Interviewer: The binder covers a mostly helical surface of a YgiT-type zinc finger protein, along with neighbouring loops and strands.

The target is: MSTGSVSRILYCCGCTRDVQARLTDGREVYPHRADLFSLPFWKCDTCGNYVGCHHKTTDRTRPLGNIPTKELKNARQHIHRILDPIWKEGKMPRGKVYATLAKELGLKEYHTAEIRTVDEARRVYAIVKGLAA

The starting minibinder, 72 residues long, is: MNPLMRLIHRIQAKLSDYLEQYEGELDFSEEGGKPFRKVFNAMSKEQQKKYLIARKLHDIAFSIIFSYKGNQ

Structure prediction before any mutation:
Amino acid sequence: MSTGSVSRILYCCGCTRDVQARLTDGREVYPHRADLFSLPFWKCDTCGNYVGCHHKTTDRTRPLGNIPTKELKNARQHIHRILDPIWKEGKMPRGKVYATLAKELGLKEYHTAEIRTVDEARRVYAIVKGLAA
Amino acid sequence: MNPLMRLIHRIQAKLSDYLEQYEGELDFSEEGGKPFRKVFNAMSKEQQKKYLIARKLHDIAFSIIFSYKGNQ
Repeated sequence: MSTGSVSRILYCCGCTRDVQARLTDGREVYPHRADLFSLPFWKCDTCGNYVGCHHKTTDRTRPLGNIPTKELKNARQHIHRILDPIWKEGKMPRGKVYATLAKELGLKEYHTAEIRTVDEARRVYAIVKGLAA
Repeated sequence: MNPLMRLIHRIQAKLSDYLEQYEGELDFSEEGGKPFRKVFNAMSKEQQKKYLIARKLHDIAFSIIFSYKGNQ
């Protein structure tokens, strides 16, 4: 029997506040993707948005970050499409890419999964475009 | 917001909805590419072409949205 009421406080970008996010899995949030069924997700039952978890850590249910809206998820994906090649294709080491972003944004650490708004995502995207040039 | 930008937003949103049926959170993890490649490879040639065209158009629309908003 699966656990039914594991919850955790997470910021929900759709509700613009902290919520009691419910632990669920890919069977619920990706019913058309059987390859994802066993993966954990944190869902906001108020707005229906959700966030995935880290898979290569000792805590397999550690959320990737806050709970994005669909538009914000698309923006984060768009950032990764131009960010990831910078280090995957060897232009710059991953650690340096992320440290440069953190410095440019005035953050201690940069995490795409912690961006809260589309406007913030636009700012990040502009910086990444400059690095990729 | 001007009418052209409203149209581009609407187009981007529709393309995003279409693409999302084939993509998920895993596309942006080190493991995400493998499940998507399996889904993509199972598509017919016609569906693959439709998907790639939709992806290209979506990315263009999204870039316009980000460039325009970033200048305001």

What kind of evidence do we have?

Designer: Every structure and binding effect here is computed, not measured. Each mutant is compared with the parent sequence, the best design so far.

Interviewer: What does S to A at position 67 do?

Designer: The modelled interaction is essentially unchanged. Neither side chain at this site in the binder's third helix keeps steady contact with the target, and serine stays.

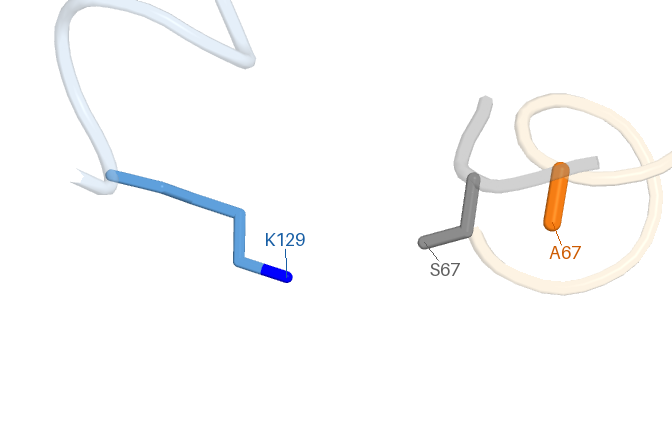
S to A at position 67 near target K129, with the old side chain gray, the new one orange and target residues blue. Only one of the repeated predictions is pictured each time, with dashes for its possible hydrogen bonds; the text goes by what most predictions agree on, which may be fewer bonds.

Interviewer: And E to K at position 31, in the second helix?

Designer: Predicted binding holds level. The charge reverses, but neither residue engages the target consistently, so glutamate remains.

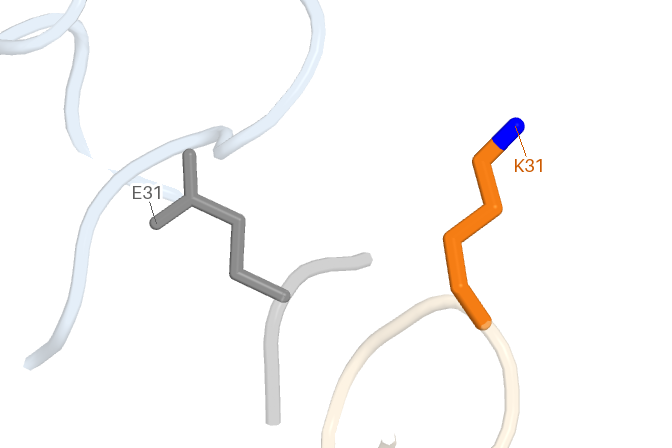
E to K at position 31, with the old binder laid onto the new pose and no target residue close enough to draw.

Interviewer: What about E to Q there?

Designer: The modelled strength is again similar. Glutamine hydrogen-bonds to the backbone of target C53 and the binder shifts, without a net benefit. The parent sequence stands.

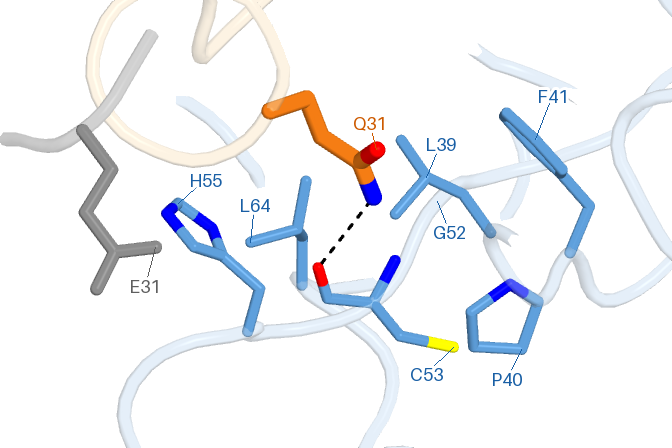
E to Q at position 31 near target G52, C53 and H55, with the old binder laid onto the new pose.

Interviewer: P to L at position 35?

Designer: It makes no real difference to the modelled interaction. This second-helix proline only grazes target R33 and D35, and leucine finds no lasting partner. Binder E25 gains contact with target Y30 and F41, but the mutation is not kept.

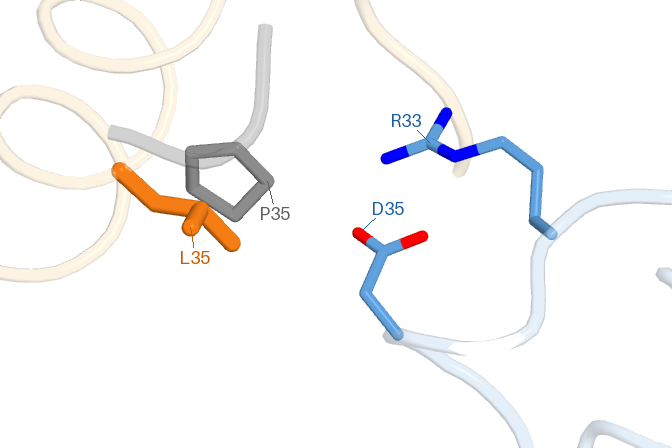
P to L at position 35, with target R33 and D35.

Interviewer: How does L to A at position 26 fare?

Designer: Predicted binding stays about the same. In the loop after the first helix, leucine rests against target L36, whereas alanine meets target Q77. That alternative contact may offset the lost bulk. Leucine stays.

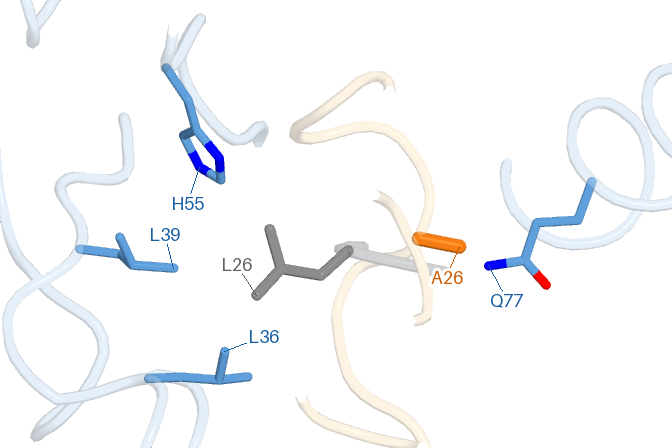
L to A at position 26, with target L36, L39, H55 and Q77.

Interviewer: K to R at position 69, in the binder's tail?

Designer: The modelled interaction is no stronger or weaker. Both residues lie against target R122, and arginine still offers a positive charge to a positive neighbour. Lysine is retained.

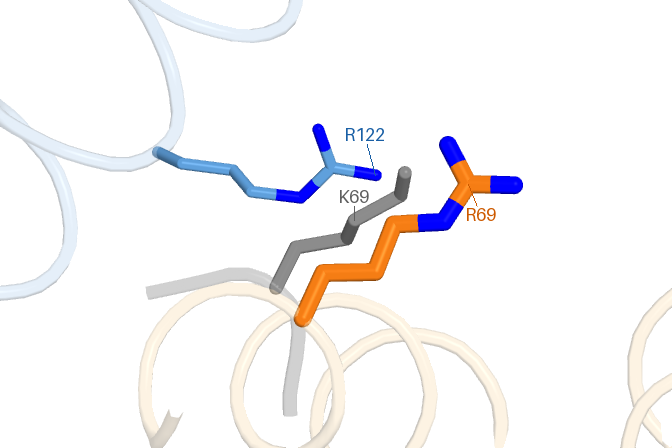
K to R at position 69, with target R122.

Interviewer: What about D to N at position 59 together with F to M at position 62?

Designer: The modelled interaction gets stronger, and this mutant becomes the parent sequence. Both sites are in the third helix. Where aspartate leans on target H78, neutral asparagine hydrogen-bonds to target R81. Phenylalanine covers target N74, A75 and H78, while the more flexible methionine concentrates on H78, which also gains a backbone hydrogen bond with binder S63. The helix may sit more comfortably, but neither mutation can be credited alone.

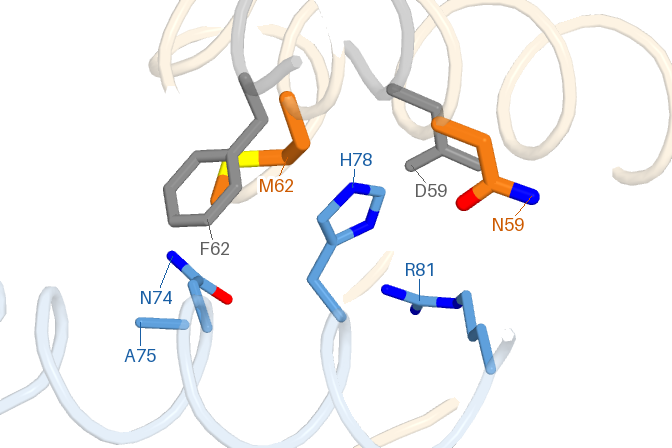
D to N at position 59 and F to M at position 62, with target N74, A75, H78 and R81.

Interviewer: And V to N at position 39 with M to S at position 62?

Designer: That pair weakens the modelled interaction and is dropped. The second-helix valine sits against target R33, whereas asparagine only skims R33 and D35. Serine still reaches target H78, but with a much smaller side chain. Losing nonpolar surface at either site could be responsible.

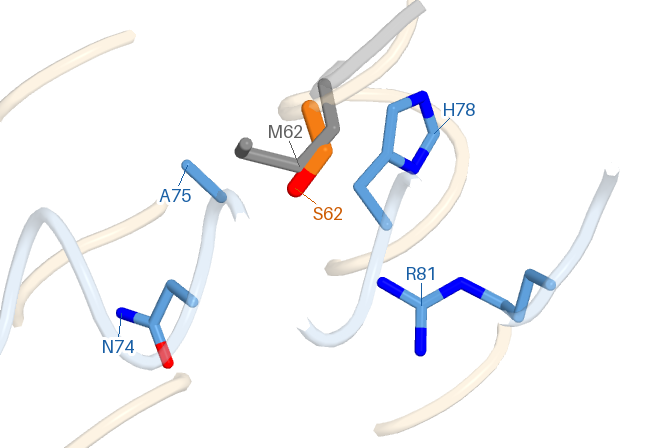
M to S at position 62, with target N74, A75, H78 and R81.

Interviewer: S to T at position 16, in the first helix?

Designer: Predicted binding is comparable. Both residues hydrogen-bond to target N74, and threonine's added contact with target K70 brings no clear advantage. Serine stays.

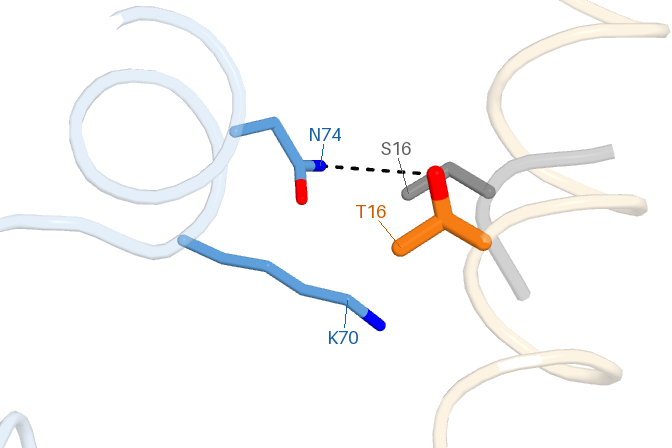
S to T at position 16, with target K70 and N74.

Interviewer: I to T at position 65, in the third helix?

Designer: The modelled interaction holds steady. The hydrogen bond to target R122 uses the backbone, which probably explains why either side chain serves. Isoleucine remains.

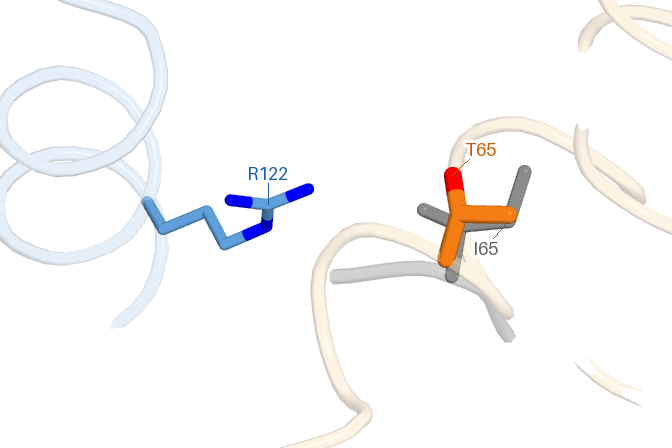
I to T at position 65, with target R122.

Interviewer: What happens with E to N at position 31?

Designer: Little changes in predicted strength. In this parent sequence, glutamate forms a salt bridge with target K56, while asparagine merely brushes target H55. The bridge seems dispensable, though glutamate is kept.

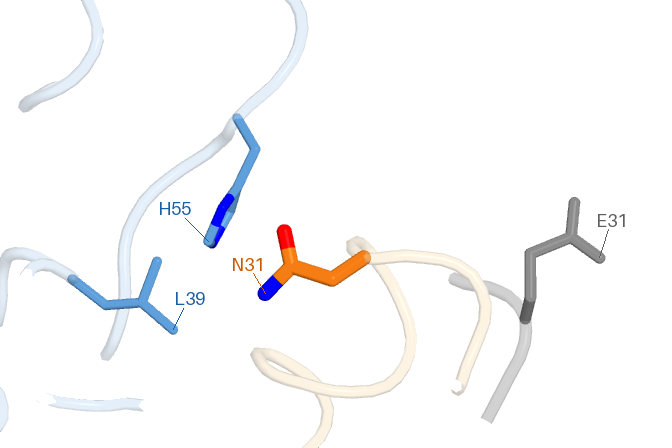
E to N at position 31 near target L39 and H55, with the old binder laid onto the new pose.

Interviewer: F to Y at position 28?

Designer: The modelled interaction comes out about even. This loop phenylalanine nestles against target L36, L39 and F41, whereas tyrosine lies against target L64 and H80. An aromatic ring here apparently has more than one resting place. Phenylalanine stays.

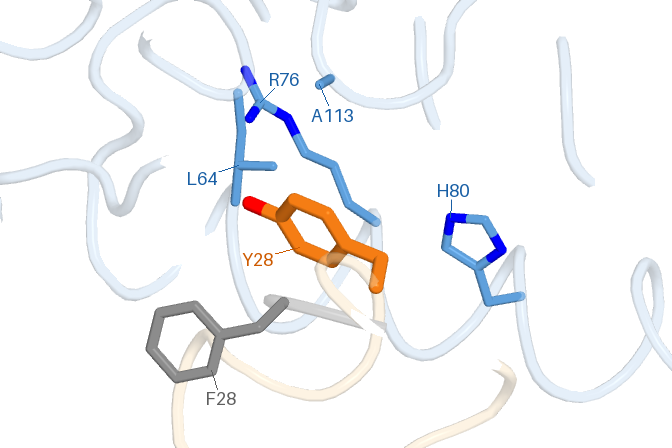
F to Y at position 28 near target L64 and H80, with the old binder laid onto the new pose.

Interviewer: And P to R at position 35?

Designer: The modelled interaction gets much stronger, giving a new parent sequence. Proline has no stable contact, but arginine stretches to target L36. Binder D27 gains a hydrogen bond to target H55, and binder F28 and R55 settle against target R81, which loses its hydrogen bond to binder N59. Since leucine does not help in the earlier background, arginine's reach or charge probably matters more than removing proline.

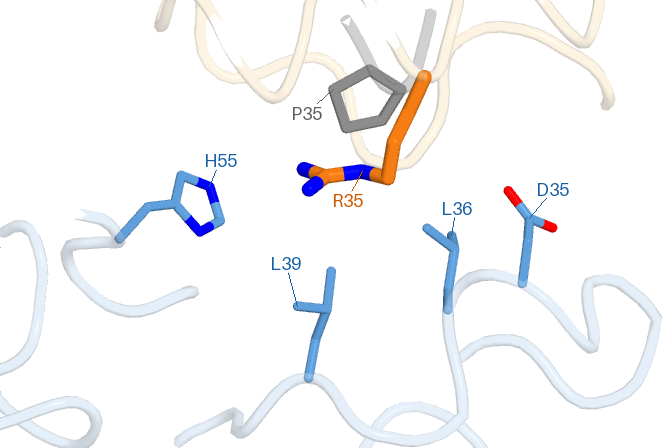
P to R at position 35, with target D35, L36, L39 and H55.

Interviewer: Then R to Q at that position?

Designer: Predicted binding becomes much weaker, so arginine stays. The shorter, neutral glutamine makes only glancing contact with target D35, L36, L39 and H55, and binder D27 loses its hydrogen bond to that histidine. This too suggests a need for length or positive charge.

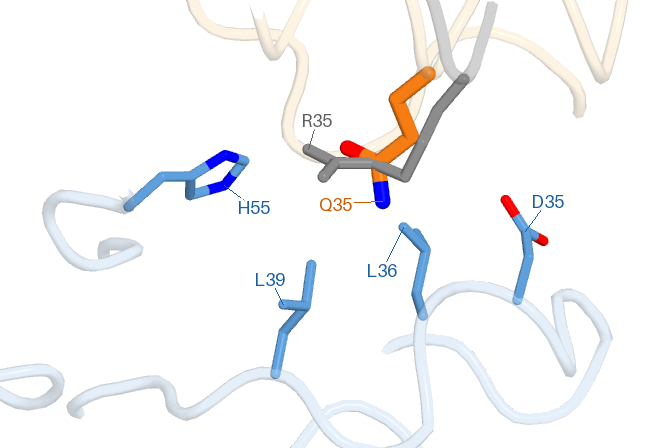
R to Q at position 35, with target D35, L36, L39 and H55.

Interviewer: R to H at position 55, in the third helix?

Designer: The modelled interaction weakens sharply, and the mutation is rejected. Arginine lies along target R81 despite their like charges, while histidine hardly reaches it. Target R81 gains contact with binder N59, but loses its salt bridge to binder E23 and its contact with binder F28. Arginines can stack, and this one may hold the cluster together.

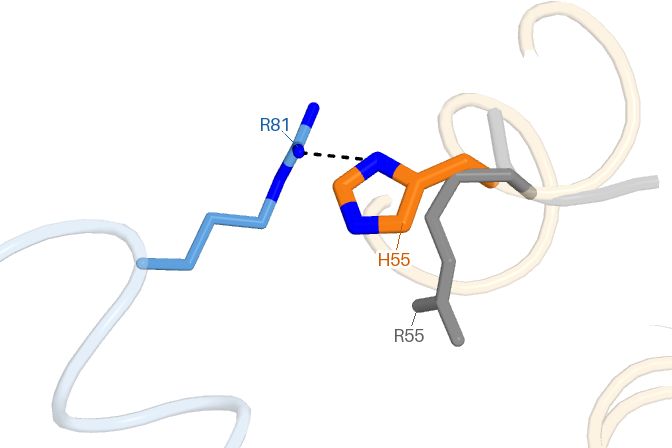
R to H at position 55, with target R81.

Interviewer: How about F to L at position 66, further along that helix?

Designer: A stronger modelled interaction makes this the parent sequence. Leucine keeps the ring's contacts with target A75, H78, A121 and Y125, but not R122, which gains a backbone hydrogen bond with binder Y68. Target H78 gains contact with binder N59 and loses its backbone hydrogen bond with binder S63. The smaller hydrophobic side chain may fit this patch better.

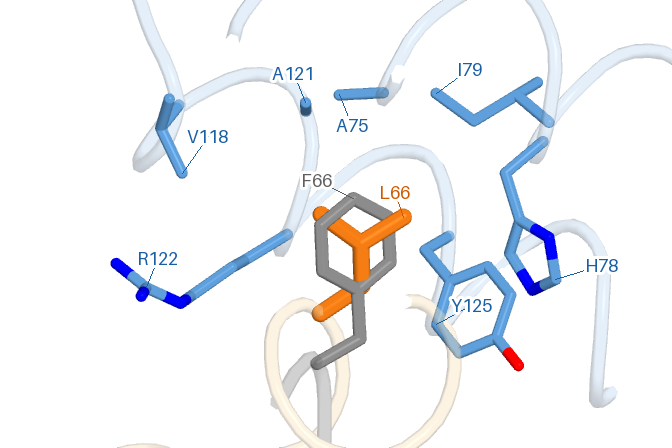
F to L at position 66, with target A75, H78, A121, R122 and Y125.

Interviewer: F to I at position 28?

Designer: The modelled interaction gets weaker, so phenylalanine is retained. Its ring now spans target Q77, H80 and R81, whereas isoleucine only grazes target D84 and K88. Binder R35 also moves from target L36 to L39. With tyrosine tolerated earlier, a flat ring seems preferable to a branched chain.

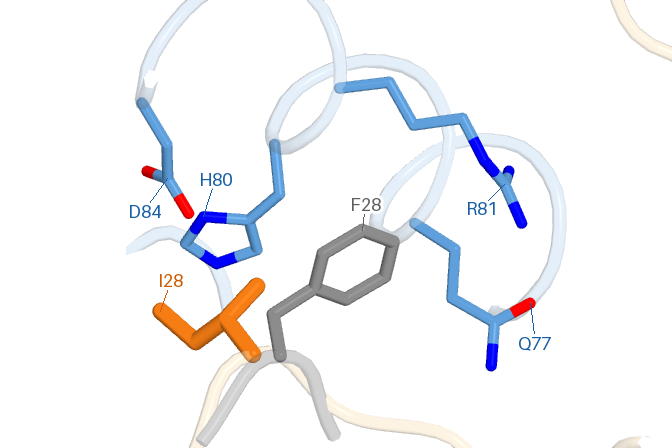
F to I at position 28, with target Q77, H80, R81 and D84.

Interviewer: D to N at position 17, in the first helix?

Designer: Predicted binding is much the same. A hydrogen bond replaces the salt bridge to target K70, so a neutral polar partner appears sufficient. Aspartate stays.

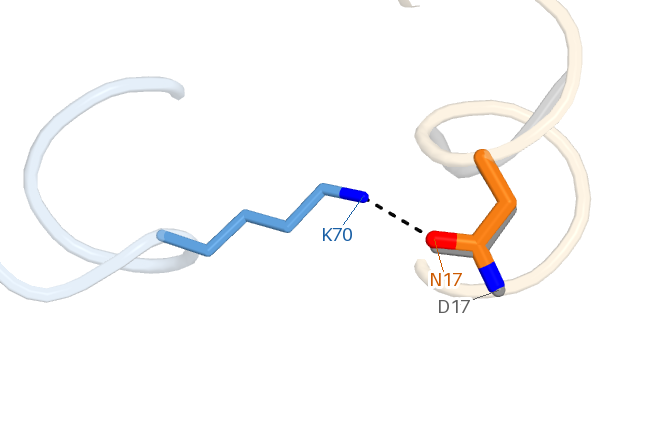
D to N at position 17, with target K70.

Interviewer: Which design comes out best overall?

Designer: The one carrying R35, N59, M62 and L66. Its modelled interaction is far stronger than the starting design's, and its interface is predicted with confidence.

Its sequence is: MNPLMRLIHRIQAKLSDYLEQYEGELDFSEEGGKRFRKVFNAMSKEQQKKYLIARKLHNIAMSIILSYKGNQ

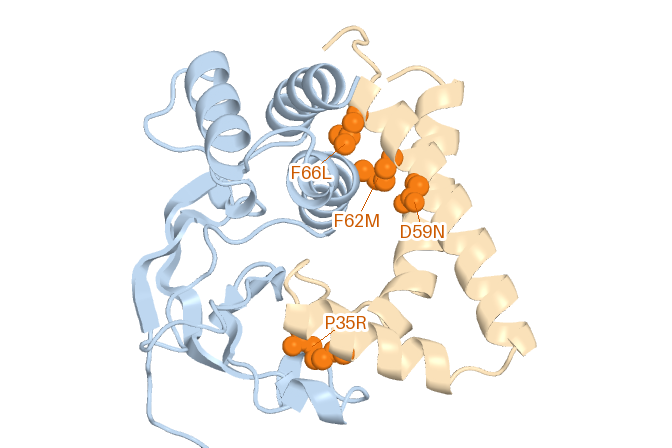
The final complex, with the target pale blue, the binder pale orange and side chains that differ from the start as orange spheres.

Interviewer: So what does this target want from a binder?

Designer: The predictions favor arginine at binder position 35, reaching target L36, and arginine at 55 with an aromatic ring at 28, both against target R81. Around target H78, they favor leucine at 66 and the pairing of asparagine at 59 with methionine at 62. Polar contacts complete the interface: binder S16 meets target N74, and the binder's acidic D17, E20 and E23 face target K70, K73 and R81.

They argue against glutamine at 35, histidine at 55, isoleucine at 28, and asparagine at 39 combined with serine at 62.